# Design review: a minibinder against a Myroides sensor histidine kinase

The target, a sensor histidine kinase from Myroides or possibly one domain of it: MIEDLLALQKNQWNTEFLLDYENTVDLEDLPALDKVNTYFIIREAIQNVNKYSQASICKVSFTKEKKNVVIKIKDNGVGFDEGSSRDGMGLHNMNERAIALHSELIIYSKKGMGTELMFKIKIK

The starting design, a minibinder of 63 residues: MKKSKKEKVLEIIEESLLEDLVEDEGIPSDDIKITKEREGDNLVFSLETSSGRRLRLVLRIIN

Modelled complex:
């Protein structure tokens, strides 16, 4: 009975996604391909939160730094050691998208410490 | 351009969450019930598959 309830909770993801969008950020002027690549990275990061993190909170933030928008996706979940769990997380796909943005995908994760994914988009 | 830039970002996140669930879970879109409600500053999604898998997502603007 209790084990059945825990399995049901495993199938119910109650992660709260918080959007922290700095008012000076405007992505409207990005080239369409840059929007698509940005979108795919965010999608993959959110999916990892939903599938693997067991987080209660995930913050998606957009911050302007000079001519860049810094995008961070940070969760308070179980985390992972960077060298140990990568194949199901789409890290290669996200990295390819970051390269297409002329950016670098930075991931900080440690077991028990949650995960933060960050990349930058140049805006003109 | 009727939508605010925050609403456009919310829509991108919304579409990403829904598309990822369909593609990565291997669930045909016909087998998913999706409920979307606005609760103040929150956008709440409830998804349930025919197999009984459930997801509840809350998107909340904090800025």
């Amino acid at each position: 009975m209790i084990e059945d309830l825990l399995a049901l909770q495993k199938n119910q993801w109650n992660t709260e996604f918080l959007l922290d969008y700095e008012n000076t950020v405007d992505l409207e002027d990005l080239p369409a391909l840059d929007k698509v690549n940005t979108y795919f990275i965010i999608r993959e990061a959110i999916q990892n939160v939903n599938k693997y993190s067991q987080a209660s909170i995930c913050k998606v933030s957009f911050t302007k730094e000079k001519k860049n928008v810094v995008i961070k996706i940070k969760d308070n979940g179980v985390g992972f050691d960077e060298g140990s769990s990568r194949d199901g997380m789409g890290l290669h796909n996200m990295n390819e998208r970051a390269i297409a943005l002329h950016s670098e995908l930075i991931i900080y994760s440690k077991k028990g410490m949650g995960t933060e994914l960050m990349f930058k988009i140049k805006i003109k | 351009m009727k939508k605010s830039k925050k609403e456009k970002v919310l829509e991108i996140i919304e579409e990403s969450l829904l598309e990822d669930l369909v593609e990565d879970e291997g669930i045909p879109s016909d087998d998913i019930k999706i409920t979307k409600e606005r609760e103040g500053d929150n956008l709440v999604f409830s998804l349930e598959t025919s197999s009984g898998r459930r997801l509840r997502l809350v998107l909340r603007i904090i800025n």

The site had two adjoining parts. A target helix carrying Y39, R43, I46, Q47 and N50 lay beside strand residues F17, L19, Y21 and F62, and the binder's first helix rested across this surface. Next to it, the binder's third strand and the following loop paired with the backbone of target F17 and L19, while target W13 met the start of that binder strand.

All structures and outcomes here were computed, with a model judging the effect of each change on binding, and none was measured. A script chose the substitutions, and each variant was built on and compared with the best design so far, called the working design. Substitutions always refer to the binder.

## The first helix along target Y21 and Y39

The first variant was L10E/I12V/L55Q. Binder L10 had rested against target L19, I12 against target Y39, and L55 against target W13. The variant ranked worse and was dropped. The model could not place it reliably, so its new contacts are unknown. Making two hydrophobic contact residues polar and shortening a third plausibly cost packing, but the loss cannot be assigned to any one substitution.

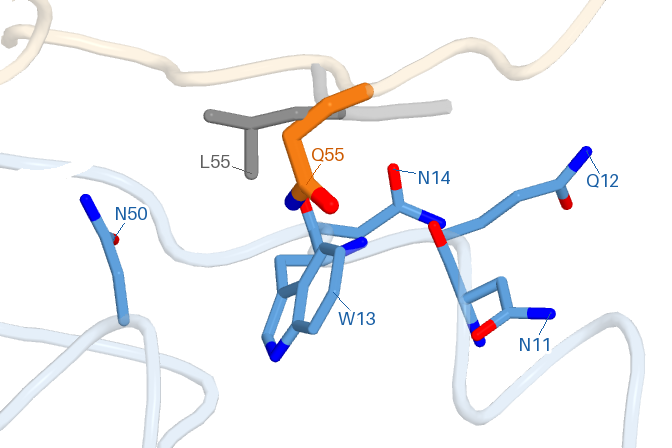
L55Q near target Q12, W13 and N14, with the variant laid onto the earlier design's pose, the old side chain in gray, the new one in orange and target residues in blue. Only one of the repeated predictions is pictured each time, with dashes for its possible hydrogen bonds; the text goes by what most predictions agree on, which may be fewer bonds.

K5F/K8Y/R54E replaced three basic residues. Binder K5 had lain against target Y21 and D26 and hydrogen-bonded to the backbone of target N23 and V25. Binder K8 had formed a salt bridge with target E28, and loop residue R54 had grazed target N11. Predicted binding was about the same, and the starting design stayed. The variant's pose was too uncertain to show whether the aromatic rings made up for those polar contacts.

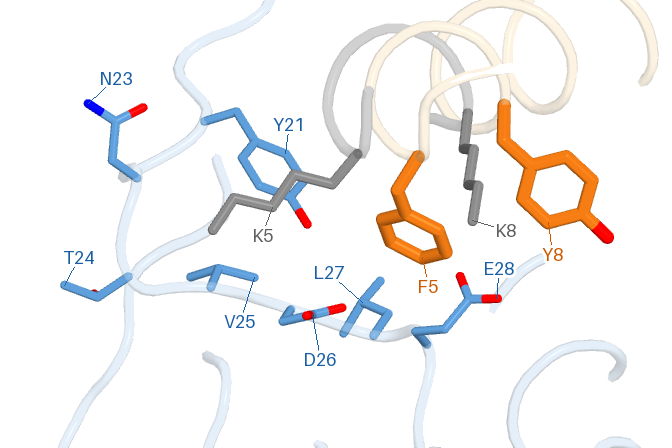
K5F and K8Y near target Y21, N23, D26 and E28, with the variant laid onto the earlier design's pose.

E19Q removed the charge from a binder helix residue that had only brushed target R43. The ranking was essentially unchanged, and the substitution was not kept. The glutamine hydrogen-bonded to R43, which suggests that one more polar contact at this spot was worth little.

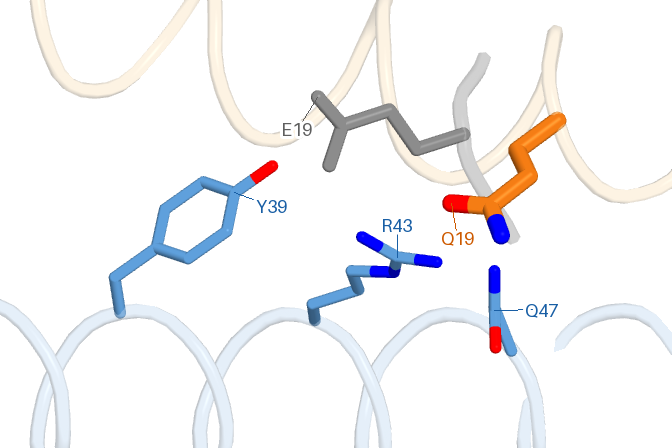
E19Q beside target Y39, R43 and Q47.

E15S shortened a binder helix residue that had hydrogen-bonded to target Y39. It ranked about level with the working design, which kept E15. No dependable pose was obtained, but the result implies that the glutamate's hydrogen bond was dispensable.

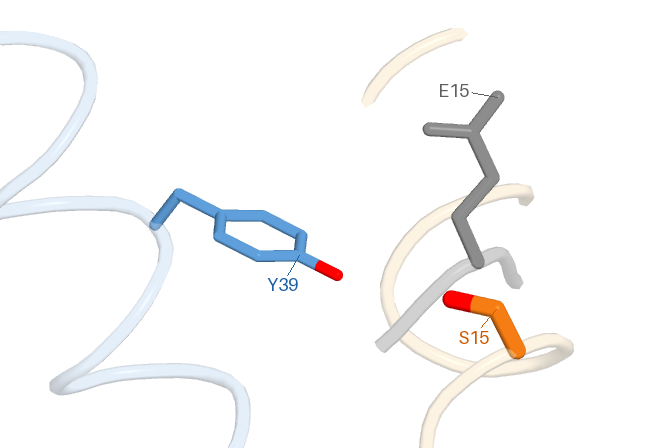
E15S next to target Y39.

## The loop before the third strand

R53Q changed a binder loop residue that had leaned on target N11. This variant was predicted to bind more tightly and became the working design. The glutamine made no lasting contact with the target, and elsewhere the salt bridge between binder R60 and target E16 disappeared. These contacts do not explain the gain.

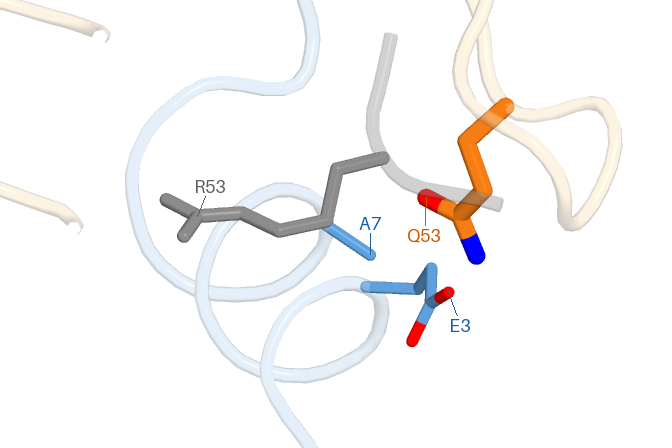
R53Q with target E3 and A7, the old binder laid onto the new pose.

## The helix face near target W13, F17 and I46

L21A trimmed a binder helix leucine that, in the working design, sat against target W13. Predicted binding was weaker, so the leucine stayed. Although the variant's placement was uncertain, a likely reason is that alanine was too short to cover the tryptophan ring.

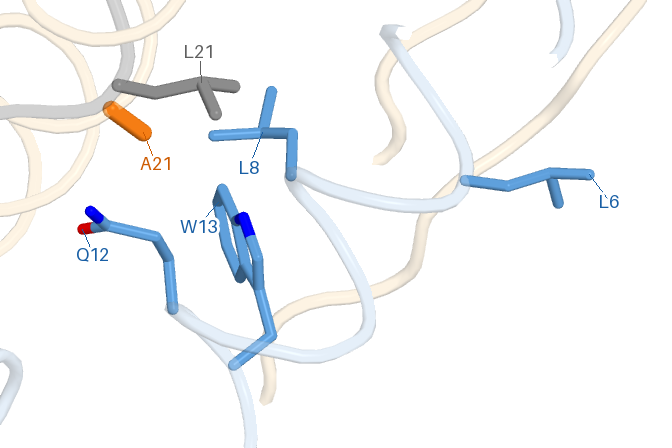
L21A near target L6, L8, Q12 and W13.

D20I put a branched hydrophobic residue in place of an aspartate on the binder helix. The aspartate had contacted target Q47, hydrogen-bonded to target N50 and formed a salt bridge with target K51. The variant ranked worse and was set aside. It gave no trustworthy pose, but in this design the isoleucine apparently did not repay the polar contacts it removed.

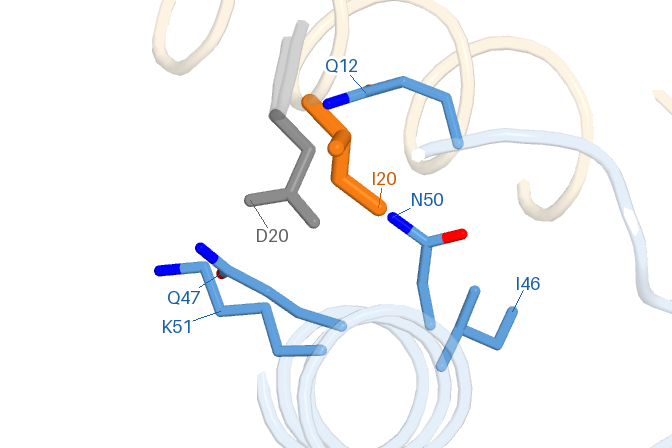
D20I among target I46, Q47, N50 and K51.

I13V took a single methylene group from a binder side chain nestled against target F17 and I46. It was predicted to bind far more weakly and was discarded. The model settled on no clear arrangement of the complex. So large a response to so small a change suggests that I13 filled a closely fitting hydrophobic space.

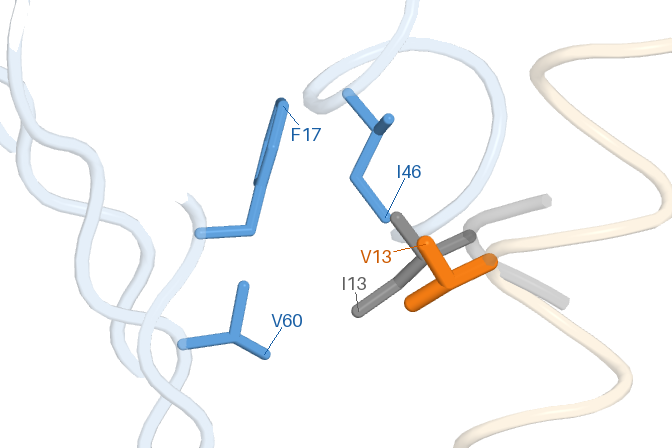
I13V with target F17, I46 and V60.

One helical turn further along, L17S replaced a leucine that had touched target F17, I46 and N50. The variant ranked worse, and L17 was retained. Its contacts could not be assigned with confidence. A small polar serine would probably leave the nonpolar surface of target F17 and I46 poorly covered.

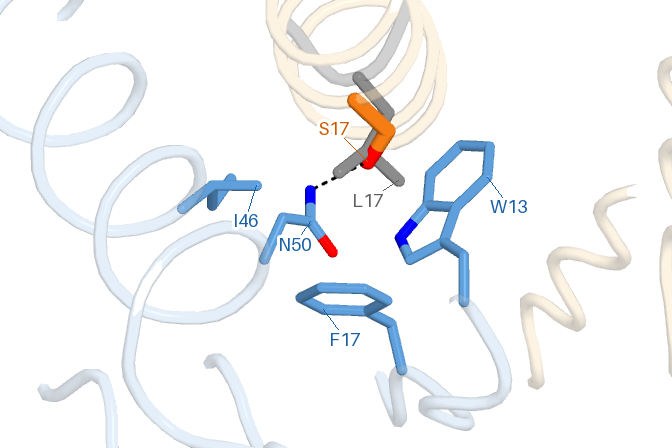
L17S with target W13, F17, I46 and N50.

## The helix contacts around target R43

S16M/D30E/L55R altered three separate parts of the binder. On the helix, S16 had contacted target R43 and I46 and made a backbone hydrogen bond to target Q47. Loop residue D30 had no persistent target contact, and strand residue L55 lay against target W13. Predicted binding was stronger, and all three substitutions were carried forward.

The methionine reached target Y39, I42 and R43, while binder R55 still lay against W13 and E30 still had no regular partner. The pose also shifted. Binder I13 exchanged target F17 for V60, binder E23 gained a salt bridge with target R43, and binder K5 lost its hydrogen bonds to the target backbone. Added nonpolar packing by the methionine is a reasonable explanation, although no variant isolated it.

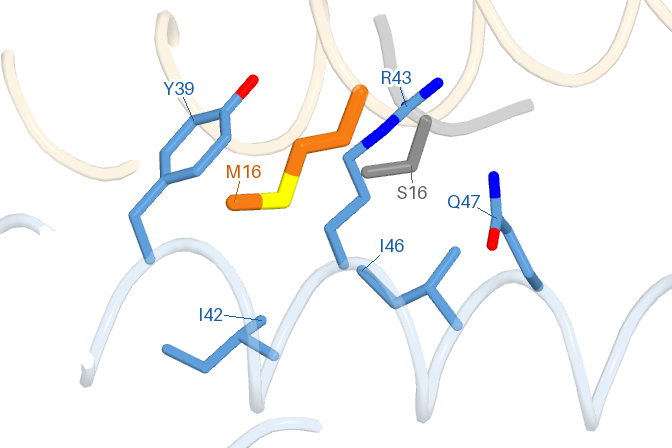
S16M among target Y39, I42, R43, I46 and Q47.

E23K reversed the charge of the binder residue that now formed that salt bridge with target R43. The ranking hardly moved, and E23 was kept. The lysine placed a positive charge close to the arginine with no evident penalty, perhaps because both flexible side chains could remain solvated.

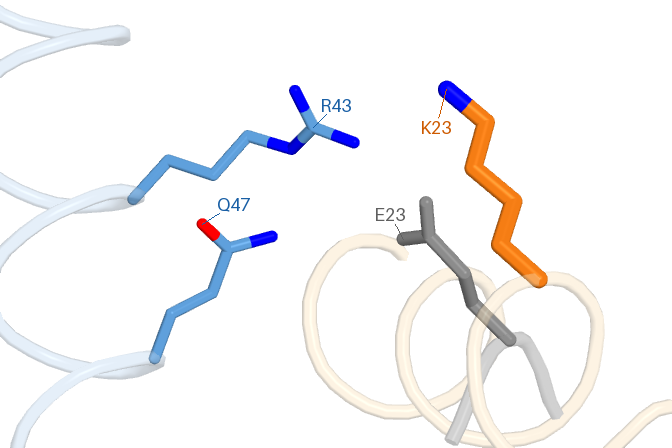
E23K near target R43 and Q47.

E19D shortened another binder glutamate, which by this stage also formed a salt bridge with target R43. Predicted binding stayed about the same, and the substitution was not adopted. The aspartate scarcely reached R43, while binder N63 gained a hydrogen bond to the backbone of target Y21. Together with E19Q and E23K, this suggests that no single charge pair with R43 mattered much.

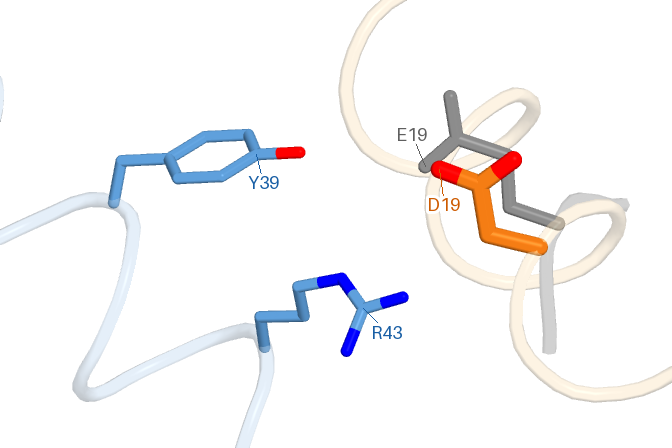
E19D near target Y39 and R43.

M16W introduced a large aromatic side chain where the methionine had lain across target Y39, I42 and R43. The variant was predicted to bind more weakly, so M16 remained. The tryptophan touched the same residues and added target I46, while binder I13 moved from target V60 to I46. The rigid ring may have displaced the helix from a better fit, despite its wider contact.

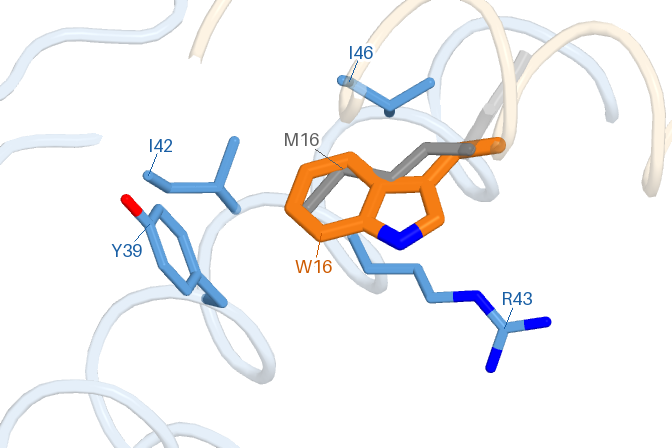
M16W against target Y39, I42, R43 and I46.

D20I was then tried on the working design containing S16M/D30E/L55R. Here binder D20 touched target Q47 and N50 and hydrogen-bonded to N50. The variant ranked better and became the working design. The isoleucine lay along target R43, I46, Q47 and N50. Binder E23 gained a hydrogen bond to target Q47, and binder D24 gained hydrogen bonds to Q47 and N50, although binder I13 lost contact with target V60.

The same substitution had ranked worse when D20 held a salt bridge with target K51. After the pose shifted that bridge was absent, so the aspartate was probably cheaper to lose and the isoleucine better placed to pack. An outcome at this position therefore depended on the design around it.

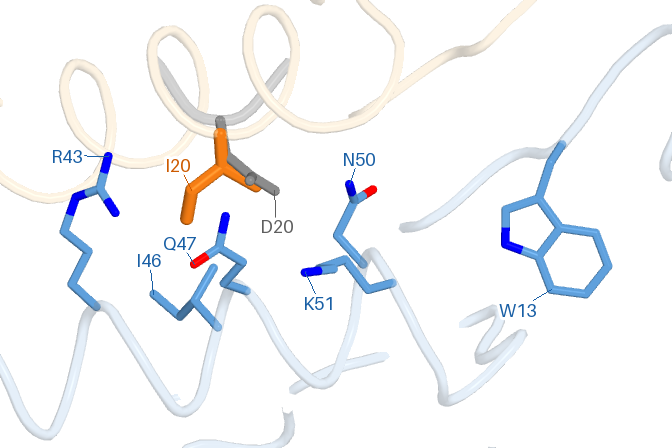
D20I among target R43, I46, Q47, N50 and K51.

## The third strand and the neighboring helix contacts

I20E/R55H/I62V changed the helix and both ends of the strand contact. Binder I20 had covered target R43, I46, Q47 and N50. Binder R55 had rested on target W13 and hydrogen-bonded to its backbone and to target T15 and N50. Binder I62 had touched target L18, D20 and K59 and paired with the backbone of target L19. The combination ranked worse and was not kept.

In a shifted pose, binder E20 hydrogen-bonded to target N50 but no longer touched R43 or I46. Binder H55 kept only the packing against W13, and V62 kept only target L18 and the backbone pairing. Each position gave up contacts, so any of them may have contributed.

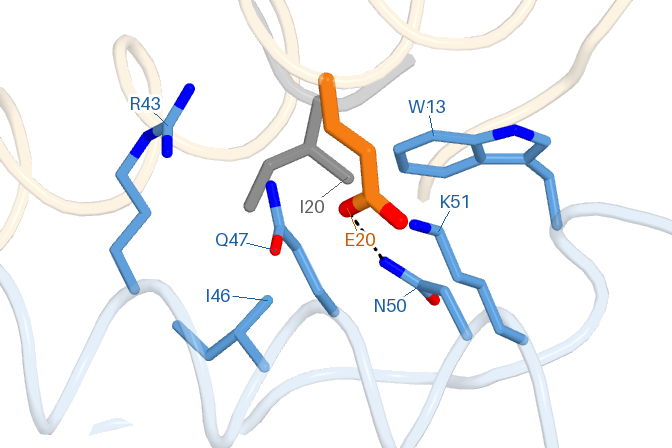
I20E with target W13, R43, I46, Q47 and N50.

R56N changed a binder strand residue that had paired with the backbone of target W13 and T15 and lain against target N14. Predicted binding weakened, and R56 stayed. The asparagine made only glancing contact with W13, and nearby binder R54 lost its backbone hydrogen bonds to target N11 and W13 and its contact with target Q12. Asparagine is less inclined than arginine to form a strand, which may explain why a side-chain change loosened the backbone pairing.

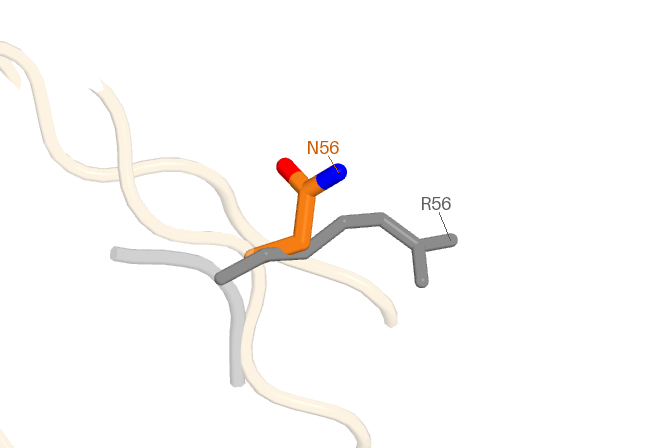
R56N with the old binder laid onto the new pose and no target residue close enough to be drawn.

I20E was also tested alone, again replacing the isoleucine that spanned target R43, I46, Q47 and N50. It ranked worse, leaving the working design unchanged. The glutamate touched only Q47 and N50, and the hydrogen bonds from binder E23 to target Q47 and from binder D24 to target N50 were lost. This substitution was thus enough to weaken predicted binding without R55H or I62V. In this pose, position 20 seemed to favor nonpolar contact with target I46 and R43.

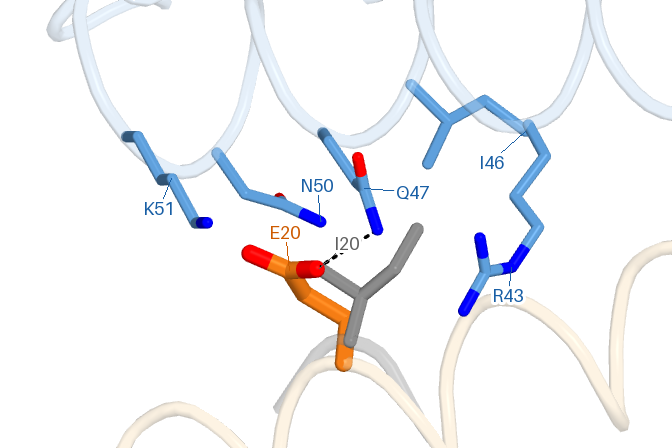
I20E beside target R43, I46, Q47, N50 and K51.

R54G/V58L/L59V/I61A reworked the third strand and the loop leading into it. Binder R54 had paired with the backbone of target N11 and W13 and touched Q12. Binder V58 had paired with target T15 and F17 and touched E16, while binder L59 and I61 had rested on target F17 and L19, respectively. The variant was predicted to bind far more tightly, and all four substitutions were kept.

Binder L58 preserved the backbone pairing and reached target W13 as well as E16, whereas G54, V59 and A61 only skimmed the target. Elsewhere, binder I13 regained target V60, binder L17 regained target I46, and binder S46 met target W13. Hydrogen bonds from binder K6 to target N23 and from binder E23 to target Q47 were lost, as was the contact between binder I20 and target N50. Smaller side chains may have let the helix settle closer while the leucine added packing, but the four effects were not separated.

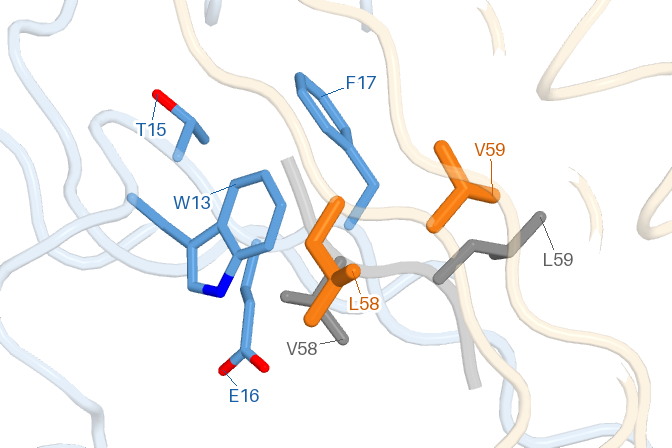
V58L and L59V along target W13, T15, E16 and F17.

## The whole interface

That variant was the best design overall. It carried S16M/D20I/D30E/R53Q/R54G/L55R/V58L/L59V/I61A, ranked far better than the start, and had a confidently predicted interface.

Its sequence: MKKSKKEKVLEIIEEMLLEILVEDEGIPSEDIKITKEREGDNLVFSLETSSGQGRRLLVRAIN

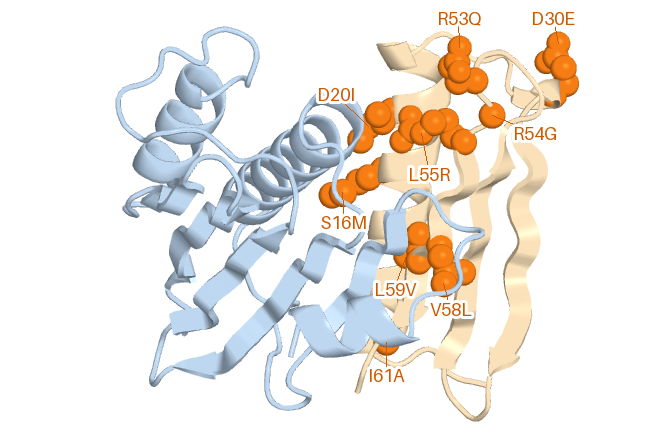
The whole final complex, with the target in pale blue, the binder in pale orange and the side chains that differ from the start as orange spheres.

The predictions favored a hydrophobic helix face spanning the target's strands and helix. They preferred isoleucine to valine at binder position 13, which ended against target L19 and V60, and leucine to serine at 17, against target F17 and I46. Leucine also outranked alanine at 21. Flexible methionine suited position 16, beside target Y39 and I42, better than tryptophan. Isoleucine outranked both acidic residues at 20, but its advantage appeared only after the pose had shifted. Individual polar contacts from binder positions 15, 19 and 23 made little difference.

The predictions also favored a binder strand paired with the target backbone from N14 to L19, through binder R56, L58, R60 and I62. Arginine was preferred to asparagine at 56, and leucine at 58 was favored as part of a set with smaller residues at 54, 59 and 61. The changes to avoid, by these predictions, were shrinking the helix's hydrophobic residues at 13, 17 and 21, crowding position 16, placing an acid at 20 in the shifted pose, and loosening the strand pairing near target W13.